The target is a DnaB-like helicase N-terminal domain-containing protein from Enterobacteriaceae.

Target sequence: MRQDIEASVIGGLLIGGLTPTASDVLATLEPEAFSIPLYRKAFEVIRKQARNRNLIDALMVAEACGEEHFTSILMTSKNCPSAANLKGYAGMVADNYHRRLVLEISKRAARTVLTGMCYSVGSATRQGSSS

Starting antibody Fv, numbered sequentially along each chain: VH: QVQLQQSGADLVRPGASVKLSCTASGFSYKRQVAHWVKQRPEQGLEWIGRIVLKFGLEKYAPKFQDKATLTADTSSNTAYLQLSSLTSEDTAVYYCGRGFKVTSWGQGTTLTVSS VL: DIVMTQSQKLMSTSVGDRVSITCKASQIVNRNVAWYQQKPGQSPKPLIYLANTRYTGVPDRFTGSGSGTDFTLTINNVQSDDLADYFCLQYYSVYDTFGAGTKLELK

Folding the sequences together gives this model.
């Protein structure tokens, strides 16, 4: 389940703190790689606080994510058993993101072929795939 | 608004342990953060640590890592500060503060460690 | 450890004066500084957070300024009720630290 691995990345960052591994994850993974809005928001906040305050702290992240996310962020931290596999889970999140992007590009290409039989002009503007 | 009631003054012997309390009433906060601060006579304020009552998540100043233990009872909205291996250096007024940015402080608890 | 230095331990002033209390951090703390007032025998009272934002109910004559390492609490039109100790606090790191305090007295 993709939600479980995204939760594990966020939880691992929150309980593990700003380690060299955490810094690598924050530098290489984009917020758009998170399919769950809660975890996307959390990752944005974690990255901002790591950059600006040189730390990762679960309470500070939960506070910055706002009232509606406060409890969910702290539960994500509490439910995470270990930060040891942070790198592995981050890789899986990145792989799933790549698969989603490839799928979206393939779907757009298929729709263009199906709808544009008369469409013979190449156009760079047909590249509408995002995150 | 939050109203804070701290436990009463205490007189203890060196080597003992003590547990101070801080109960919030009147207004219930979903985000329950308690801070503890020490003030020795004629001295400034020292931050001991904080706890998120529902989740634990204790942080301690390094000076207090082996001296203080923060706990909480979420059902009574009470935060606790336990101080161990008491010495005369622990004689002080102890304040609790509530909120991520502390919005209110308790009245303080005077702890006296007699020789 | 982030050390917060309040260089003036004692400041003398008169009612109506403008007073500036300074606080210097040993490293960059951005704007994560708060100010507290403490009168003799009382608990601390919050004045300012985020370097320049007043807590609800704090009179306009209290203003905060600064960013990075240098911070100032300014009291305009000092009142006799403002005689107290003033402490800065950094909450930039996970370990909060207080300045040693500045006592404001009437002269």
């Amino acid at each position: 389940m993709r939600q479980d691995i995204e939760a594990s990345v966020i939880g691992g960052l929150l309980i593990g703190g700003l380690t060299p591994t955490a810094s690598d994850v924050l530098a290489t993974l984009e917020p758009e790689a998170f399919s769950i809005p809660l975890y996307r928001k959390a990752f944005e906040v974690i990255r901002k606080q790591a950059r600006n305050r040189n730390l990762i702290d679960a309470l500070m992240v939960a506070e910055a994510c706002g009232e509606e996310h406060f409890t969910s962020i702290l539960m994500t931290s509490k439910n995470c058993p270990s930060a040891a596999n942070l790198k592995g889970y981050a890789g899986m999140v990145a792989d799933n993101y790549h698969r989603r992007l490839v799928l979206e590009i393939s779907k757009r290409a298929a729709r263009t072929v199906l709808t544009g039989m008369c469409y013979s002009v190449g156009s760079a503007t047909r590249q509408g795939s995002s995150s | 608004q939050v109203q804070l009631q701290q436990s009463g003054a205490d007189l203890v012997r060196p080597g003992a342990s003590v547990k101070l309390s801080c109960t919030a009433s009147g207004f219930s906060y979903k985000r329950q953060v308690a801070h503890w601060v020490k003030q020795r006579p004629e001295q400034g304020l020292e931050w001991i640590g904080r706890i998120v009552l529902k989740f634990g998540l204790e942080k301690y100043a390094p000076k207090f890592q082996d001296k203080a233990t923060l706990t909480a009872d979420t059902s009574s909205n009470t935060a606790y500060l336990q101080l161990s291996s008491l010495t005369s250096e622990d004689t002080a007024v102890y304040y609790c503060g509530r909120g991520f940015k502390v919005t209110s402080w308790g009245q303080g608890t005077t702890l006296t460690v007699s020789s | 450890d982030i050390v917060m230095t309040q260089s003036q331990k004692l400041m003398s002033t008169s009612v109506g004066d403008r007073v500036s209390i300074t606080c210097k951090a040993s490293q960059i703390v951005n704007r994560n500084v708060a100010w507290y007032q403490q009168k003799p025998g009382q608990s601390p009272k919050p004045l300012i957070y985020l370097a320049n934002t007043r807590y609800t109910g704090v009179p306009d004559r209290f203003t905060g300024s600064g960013s990075g390492t240098d911070f100032t609490l300014t009291i305009n039109n000092v009142q006799s009720d403002d005689l107290a100790d003033y402490f800065c606090l950094q909450y930039y790191s996970v370990y909060d630290t207080f300045g040693a305090g500045t006592k404001l007295e009437l002269k």

Every structure and outcome here is a computed prediction, with no affinity measurement behind it.

The first candidate is heavy p.Val52Phe/light p.Val94Tyr. In the starting design, heavy Val52 rests against target Leu59, and light Val94 against target Asp57. Together the edits are predicted to diminish binding. Heavy Phe52 keeps Leu59 and reaches on to target Phe70 and Leu74, while light Tyr94 leaves Asp57 for target Leu55 and hydrogen-bonds to the backbone of Ile56. The added contacts do not explain the loss. One or both rings may be too bulky for a site that suited valine, and the starting design remains the parent.

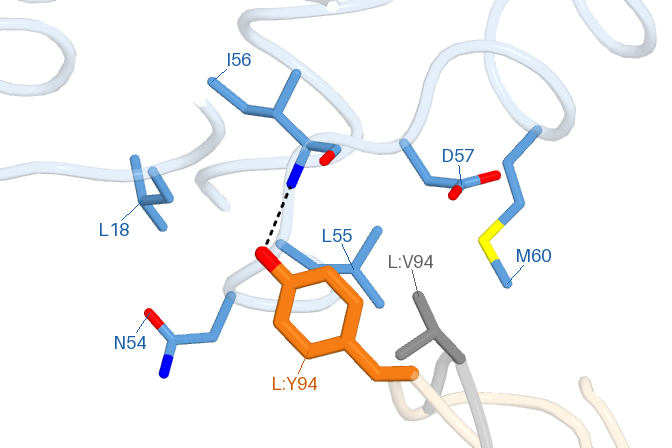
Light p.Val94Tyr near target Leu55, Ile56 and Asp57, with the old side chain in gray, the new one in orange and target residues in blue. Dashes in these pictures mark polar contacts in a single prediction; the text follows the consensus of the predictions, so the two can differ.

Next comes light p.Asn30Asp/p.Val94Pro. Light Asn30 hydrogen-bonds to the backbone of target Asn52, and light Val94 again starts from its contact with Asp57. Predicted binding is improved. Light Asp30 has no lasting contact, but Pro94 lies against target Leu55, Asp57 and Met60, and heavy Lys59 gains a salt bridge to Asp57. Proline offers a compact nonpolar ring and restrains its own backbone, which could suit this junction of target loop and helix, although the pairing leaves the credit unassigned. Both edits are carried forward as the new parent.

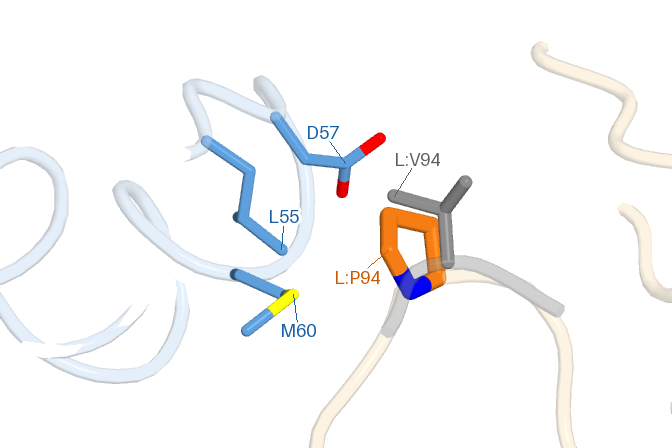
Light p.Val94Pro beside target Leu55, Asp57 and Met60.

Heavy p.Phe55Gly removes a CDR-H2 ring that covers Thr71, Leu74 and Met75 on a target helix. The edit is predicted to be harmful and is dropped. Gly55 only grazes target Lys78, and the bridge from heavy Lys59 to Asp57 disappears. Heavy Lys54 gains a backbone hydrogen bond to Lys78 and heavy Leu57 meets target Ala58, but these evidently cannot make up for uncovering a largely hydrophobic patch.

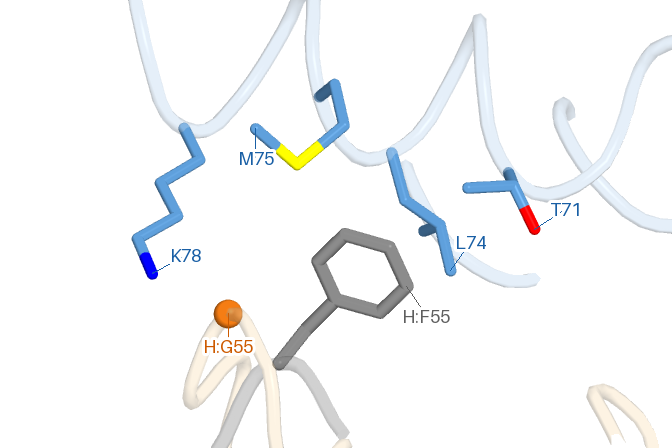
Heavy p.Phe55Gly with target Thr71, Leu74, Met75 and Lys78.

In heavy p.Lys30Thr/light p.Tyr92Glu, the lysine being replaced only brushes target Phe70 and Thr71, whereas the tyrosine lies along target Arg53 and hydrogen-bonds to the backbone of Asn52. This candidate underperforms badly in silico, so the parent stands. Light Glu92 stays against Arg53 and forms a salt bridge with it, but heavy Thr30 makes no stable contact. Heavy Arg31 also loses target Glu63 and Phe70, and heavy Phe55 loses Thr71. An exposed ion pair may be a poor substitute for an aromatic face against arginine, though a disturbance around CDR-H1 could also contribute.

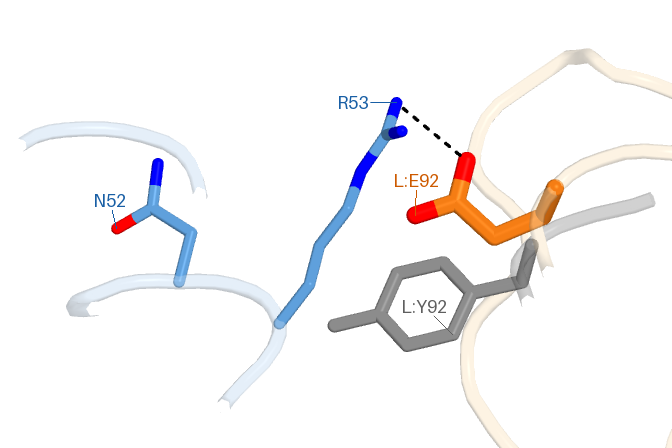
Light p.Tyr92Glu next to target Asn52 and Arg53.

Heavy p.Lys30Pro changes that same CDR-H1 lysine alone, starting from its glancing contact with target Phe70 and Thr71. Predicted binding is essentially unchanged, and the parent keeps its lysine. Pro30 skims the same residues, so neither the charge nor the length of this side chain seems to matter much. That shifts suspicion for the previous loss toward light Glu92, without clearing threonine itself.

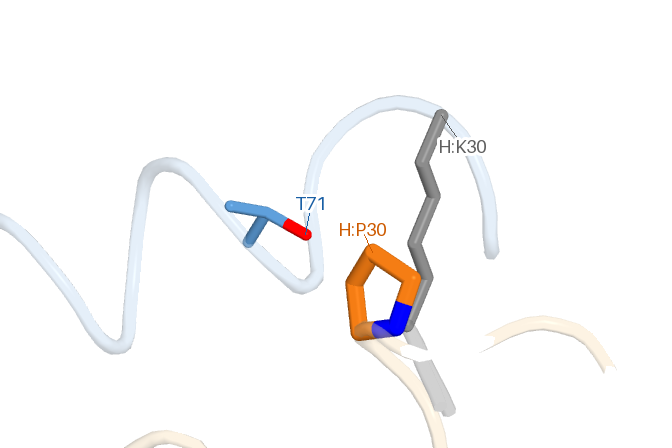
Heavy p.Lys30Pro near target Thr71.

Heavy p.Phe100Gly takes the side chain from a CDR-H3 residue that sits against target Leu59, Met60 and Glu63. It is predicted to impair binding severely and is not kept. Gly100 retains only a faint contact with Glu63. Leucine and methionine make a good nonpolar bed for a phenyl ring, and leaving them uncovered probably opens a gap in the core of the interface. Glycine may loosen the loop as well.

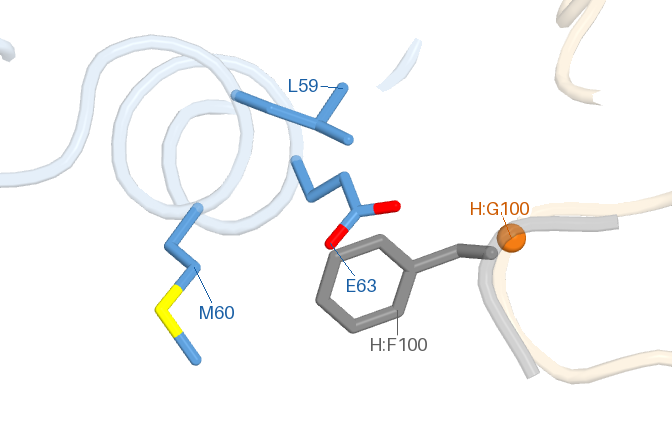
Heavy p.Phe100Gly with target Leu59, Met60 and Glu63.

Heavy p.Val33Leu/p.Val52Asn alters two valines, one in CDR-H1 and one in CDR-H2, that both touch target Leu59. Predicted binding is sharply reduced, and the parent is retained. The complex cannot be placed reliably, so there are no new contacts to read. Leucine could crowd the site, or asparagine could put a polar amide against a hydrocarbon surface. Along with the earlier phenylalanine at heavy 52, this suggests that small hydrophobic residues fit best here, though neither valine has been changed alone.

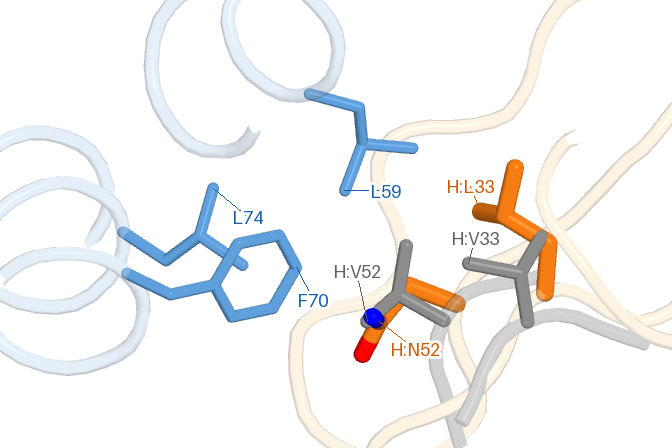
Heavy p.Val33Leu/p.Val52Asn around target Leu59, Phe70 and Leu74.

The following candidate is heavy p.Phe100His/light p.Pro94Tyr. The phenylalanine covers target Leu59, Met60 and Glu63, and the proline meets target Leu55, Asp57 and Met60. The pair is predicted to be very harmful and is discarded. Heavy His100 holds only Glu63, and light Tyr94 again contacts Leu55 and bonds to the Ile56 backbone. Neither now reaches Met60, and heavy Val33 loses Leu59 too. A smaller, more polar ring at heavy 100 and a bulkier one at light 94 seem, between them, to undo the hydrophobic packing.

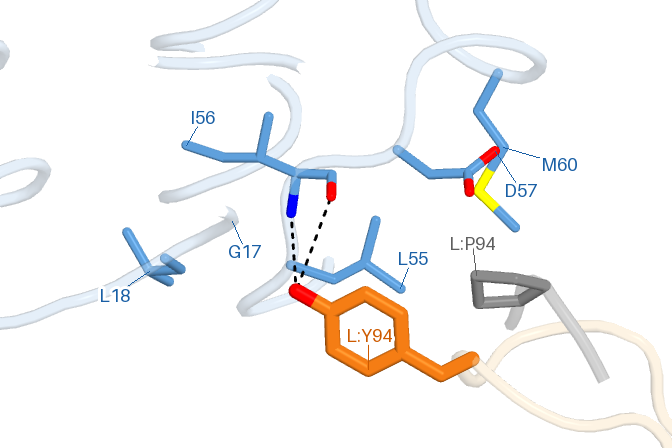
Light p.Pro94Tyr among target Leu55, Ile56, Asp57 and Met60.

With heavy p.Leu57Phe/light p.Pro94Asn, a CDR-H2 leucine that touches target Leu74 changes along with the proline on Leu55, Asp57 and Met60. The candidate underperforms in silico, leaving the parent in place. Heavy Phe57 spreads across target Ala58, Leu74 and Ser77, and heavy Phe55 gains a backbone hydrogen bond to Lys78. Light Asn94, however, hardly reaches Leu55. Heavy Arg31 loses Glu63 and Phe70, and heavy Lys59 loses Asp57. Giving up the proline's packing may outweigh the broader CDR-H2 contact, or the new ring may itself shift the fit.

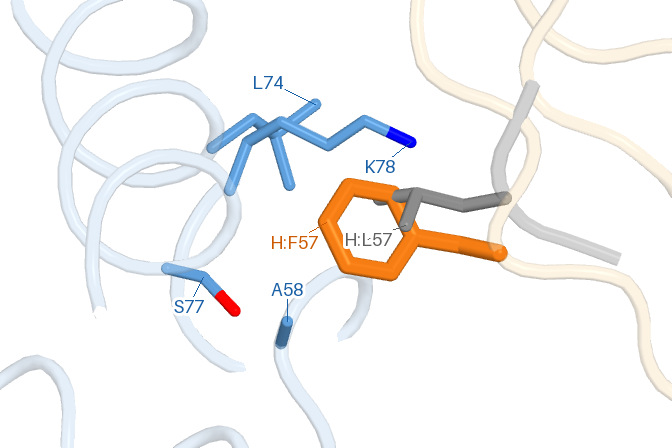
Heavy p.Leu57Phe with target Ala58, Leu74, Ser77 and Lys78.

Heavy p.Leu57Val/light p.Pro94Met revisits those positions, with the leucine on target Leu74 and the proline on Leu55, Asp57 and Met60. These edits are predicted to diminish binding greatly, and neither is adopted. No dependable binding geometry emerges. Both replacements are nonpolar, so hydrophobicity alone appears insufficient: valine has less reach than leucine, and methionine is long and flexible where proline is compact and rigid.

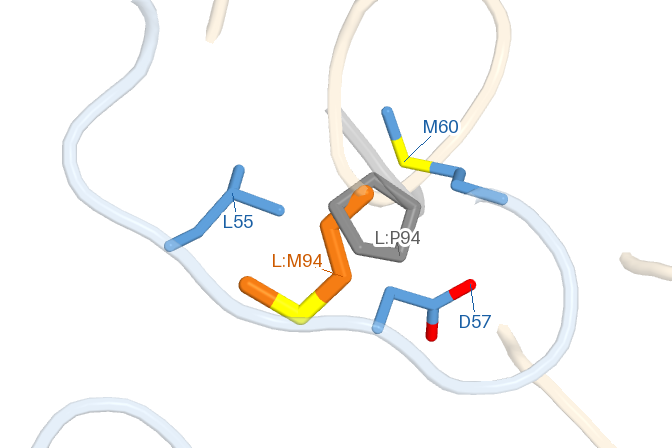
Light p.Pro94Met beside target Leu55, Asp57 and Met60.

Light p.Tyr92Phe removes just the hydroxyl from the CDR-L3 tyrosine that leans on target Arg53 and bonds to the Asn52 backbone. The edit is predicted to be harmless but brings no real gain, so tyrosine stays. Phe92 gives up the bond to Asn52 while still lying against Arg53, to which it also makes a backbone hydrogen bond. The hydroxyl looks dispensable as long as the ring remains.

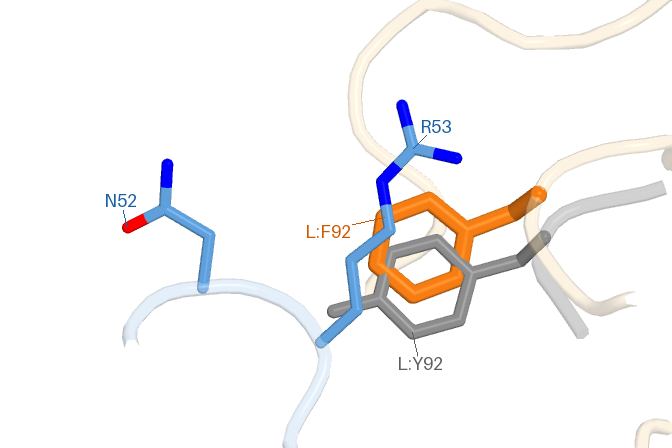
Light p.Tyr92Phe with target Asn52 and Arg53.

Light p.Tyr92Trp enlarges the same ring, again starting from tyrosine's contacts with target Asn52 and Arg53. In silico it performs about as well as the parent, which is kept. Trp92 rests on both residues and makes a backbone hydrogen bond to Arg53. Tyrosine, phenylalanine and tryptophan can all present a flat face to an arginine, which may be why they are interchangeable here while the candidate carrying glutamate fares poorly.

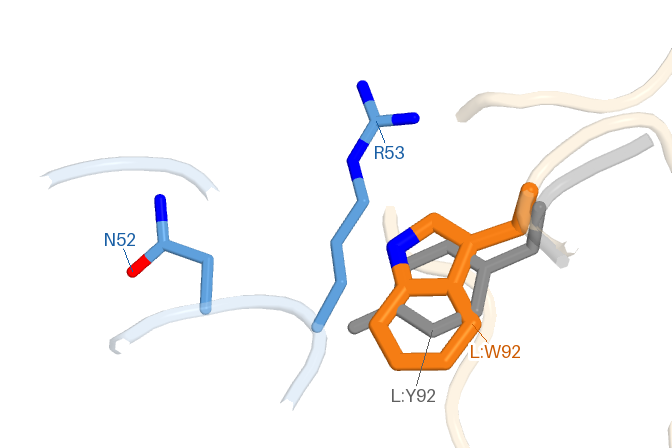
Light p.Tyr92Trp with target Asn52 and Arg53.

Heavy p.Lys54Gly strips the side chain from a CDR-H2 residue that makes only marginal contact with target Thr71 and Lys78. It is predicted to boost binding. Gly54 forms a backbone hydrogen bond to Lys78, heavy Leu57 comes to rest on target Ala58, and heavy Phe55 releases Thr71. Removing a positive charge near Lys78 may relieve repulsion, and glycine's backbone freedom may help the loop settle against the helix. The edit joins the two light-chain changes in the new parent.

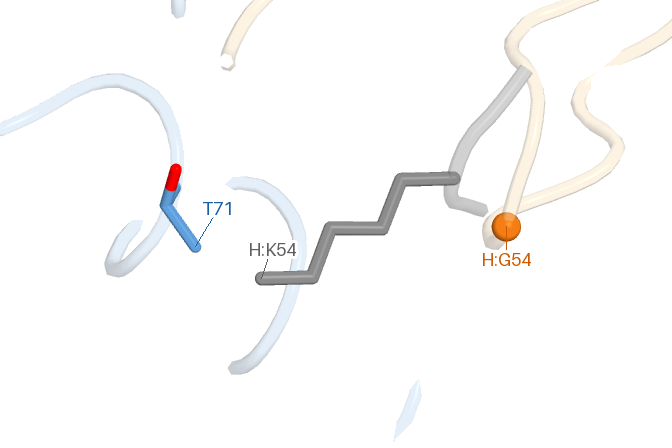
Heavy p.Lys54Gly near target Thr71.

Then comes heavy p.Arg50Trp/light p.Pro94Met. Heavy Arg50 forms a salt bridge with target Asp57 and lies against Leu59, while light Pro94 meets Leu55, Asp57 and Met60. Predicted binding falls steeply, and the parent is unchanged. The model finds no convincing arrangement for the complex. Tryptophan cannot supply the charge that pairs with Asp57, but methionine at light 94 also appeared in an earlier unplaceable candidate, so the loss cannot be pinned on the arginine edit.

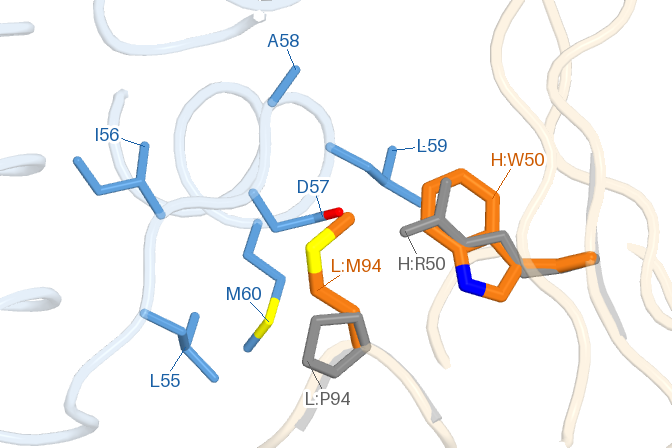
Heavy p.Arg50Trp/light p.Pro94Met laid onto the parent's pose, near target Leu55, Asp57, Leu59 and Met60.

Heavy p.Arg50Asp/p.Leu57Ile reverses the charge of the arginine on target Asp57 and Leu59, and reshapes the leucine that now touches target Ala58. The combination is predicted to impair binding drastically and is set aside. Here too the docking is too uncertain to assign contacts. An aspartate facing target Asp57 would replace attraction with repulsion, which seems the likelier cause, although isoleucine's branching close to the backbone may also fit poorly.

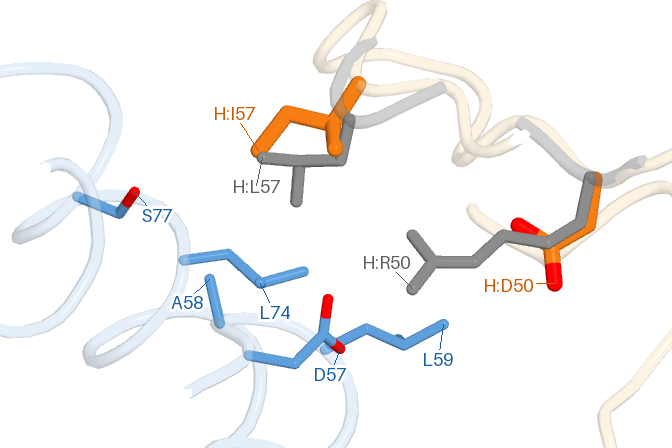
Heavy p.Arg50Asp/p.Leu57Ile laid onto the parent's pose, near target Asp57, Ala58, Leu59 and Leu74.

Heavy p.Val33Arg/p.Phe100Val replaces the valine on target Leu59 and the phenylalanine on Leu59, Met60 and Glu63. The candidate underperforms by a wide margin in silico and is not carried forward. Arg33 keeps Leu59 and adds a salt bridge to Glu63, but Val100 scarcely reaches Glu63 and has left the hydrophobic pair. CDR-H2 also shifts: heavy Gly54 and Phe55 lose target Lys78, Phe55 regains Thr71, and heavy Leu57 trades Ala58 for Leu74. As with glycine and histidine at heavy 100, poorer coverage of Leu59 and Met60 is a plausible cause, and the new ion pair does not rescue it.

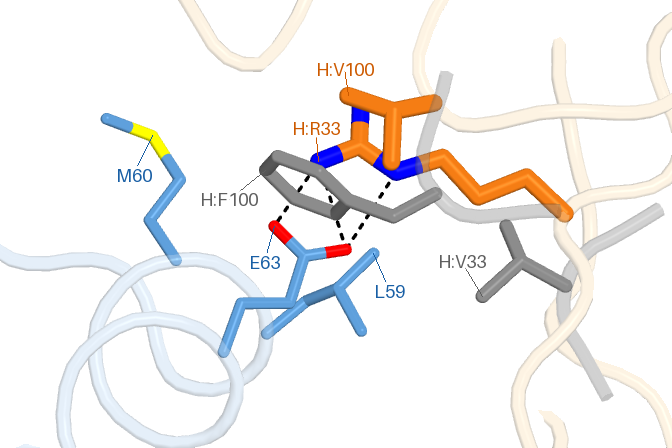
Heavy p.Val33Arg/p.Phe100Val with target Leu59, Met60 and Glu63.

Heavy p.Arg31Asp reverses the charge of a CDR-H1 residue that bridged to target Glu63 in the starting design but has no persistent contact in the present parent. It is predicted to leave binding about the same, and arginine is retained. Asp31 is likewise free of the target, while heavy Lys101 picks up a salt bridge to Glu63. The position seems peripheral by now, and Glu63 can apparently find a partner elsewhere.

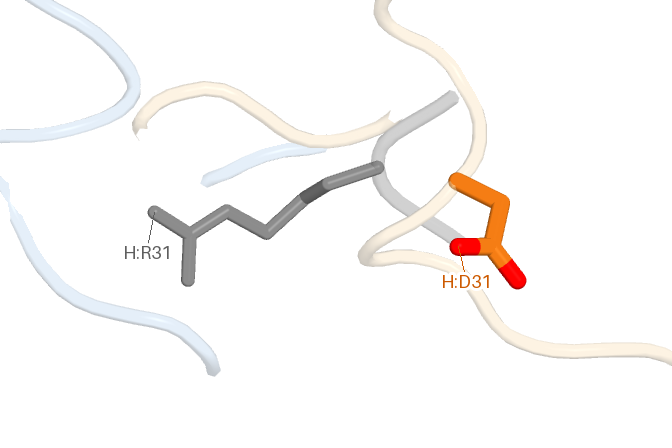
Heavy p.Arg31Asp, with the parent laid onto the new pose and no target residue close enough to draw.

The best design overall carries heavy p.Lys54Gly and light p.Asn30Asp/p.Val94Pro. Its predicted binding is far better than that of the starting design, and its interface is modelled with confidence.

Final sequence: VH: QVQLQQSGADLVRPGASVKLSCTASGFSYKRQVAHWVKQRPEQGLEWIGRIVLGFGLEKYAPKFQDKATLTADTSSNTAYLQLSSLTSEDTAVYYCGRGFKVTSWGQGTTLTVSS VL: DIVMTQSQKLMSTSVGDRVSITCKASQIVDRNVAWYQQKPGQSPKPLIYLANTRYTGVPDRFTGSGSGTDFTLTINNVQSDDLADYFCLQYYSPYDTFGAGTKLELK

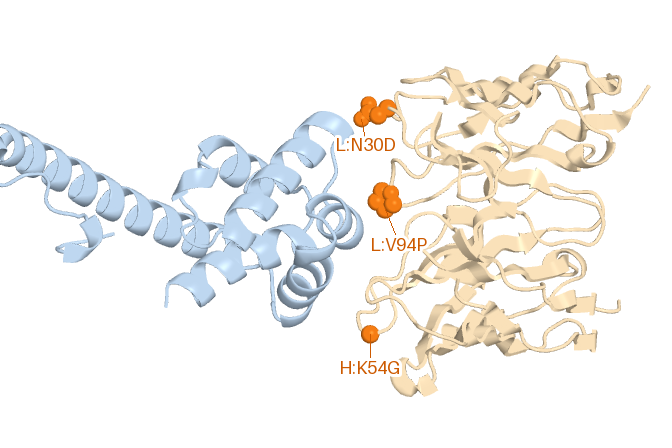
The whole final complex, with the target in pale blue, the binder in pale orange and side chains that differ from the start as orange spheres.

The predictions favor a binder that closely covers target Leu59 and Met60 and keeps a ring on Leu74 and Met75. Heavy Phe100 and Phe55 do these jobs, and removing either side chain alone is predicted to be harmful, especially at 100. Glycine is favored at heavy 54, where the backbone can bond to target Lys78. Light 92 accepts any of the three aromatic residues tried against target Arg53, while heavy 30 and 31 tolerate proline and aspartate, respectively.

The remaining preferences rest on paired edits and are less certain. They point to small valines at heavy 33 and 52 around target Leu59, a positive arginine at heavy 50 for target Asp57, leucine at heavy 57 by target Ala58, and a compact proline at light 94 against target Leu55, Asp57 and Met60. The models argue against bulky or polar replacements in these snug sites, a negative charge facing Asp57, and giving up aromatic packing in exchange for a new salt bridge.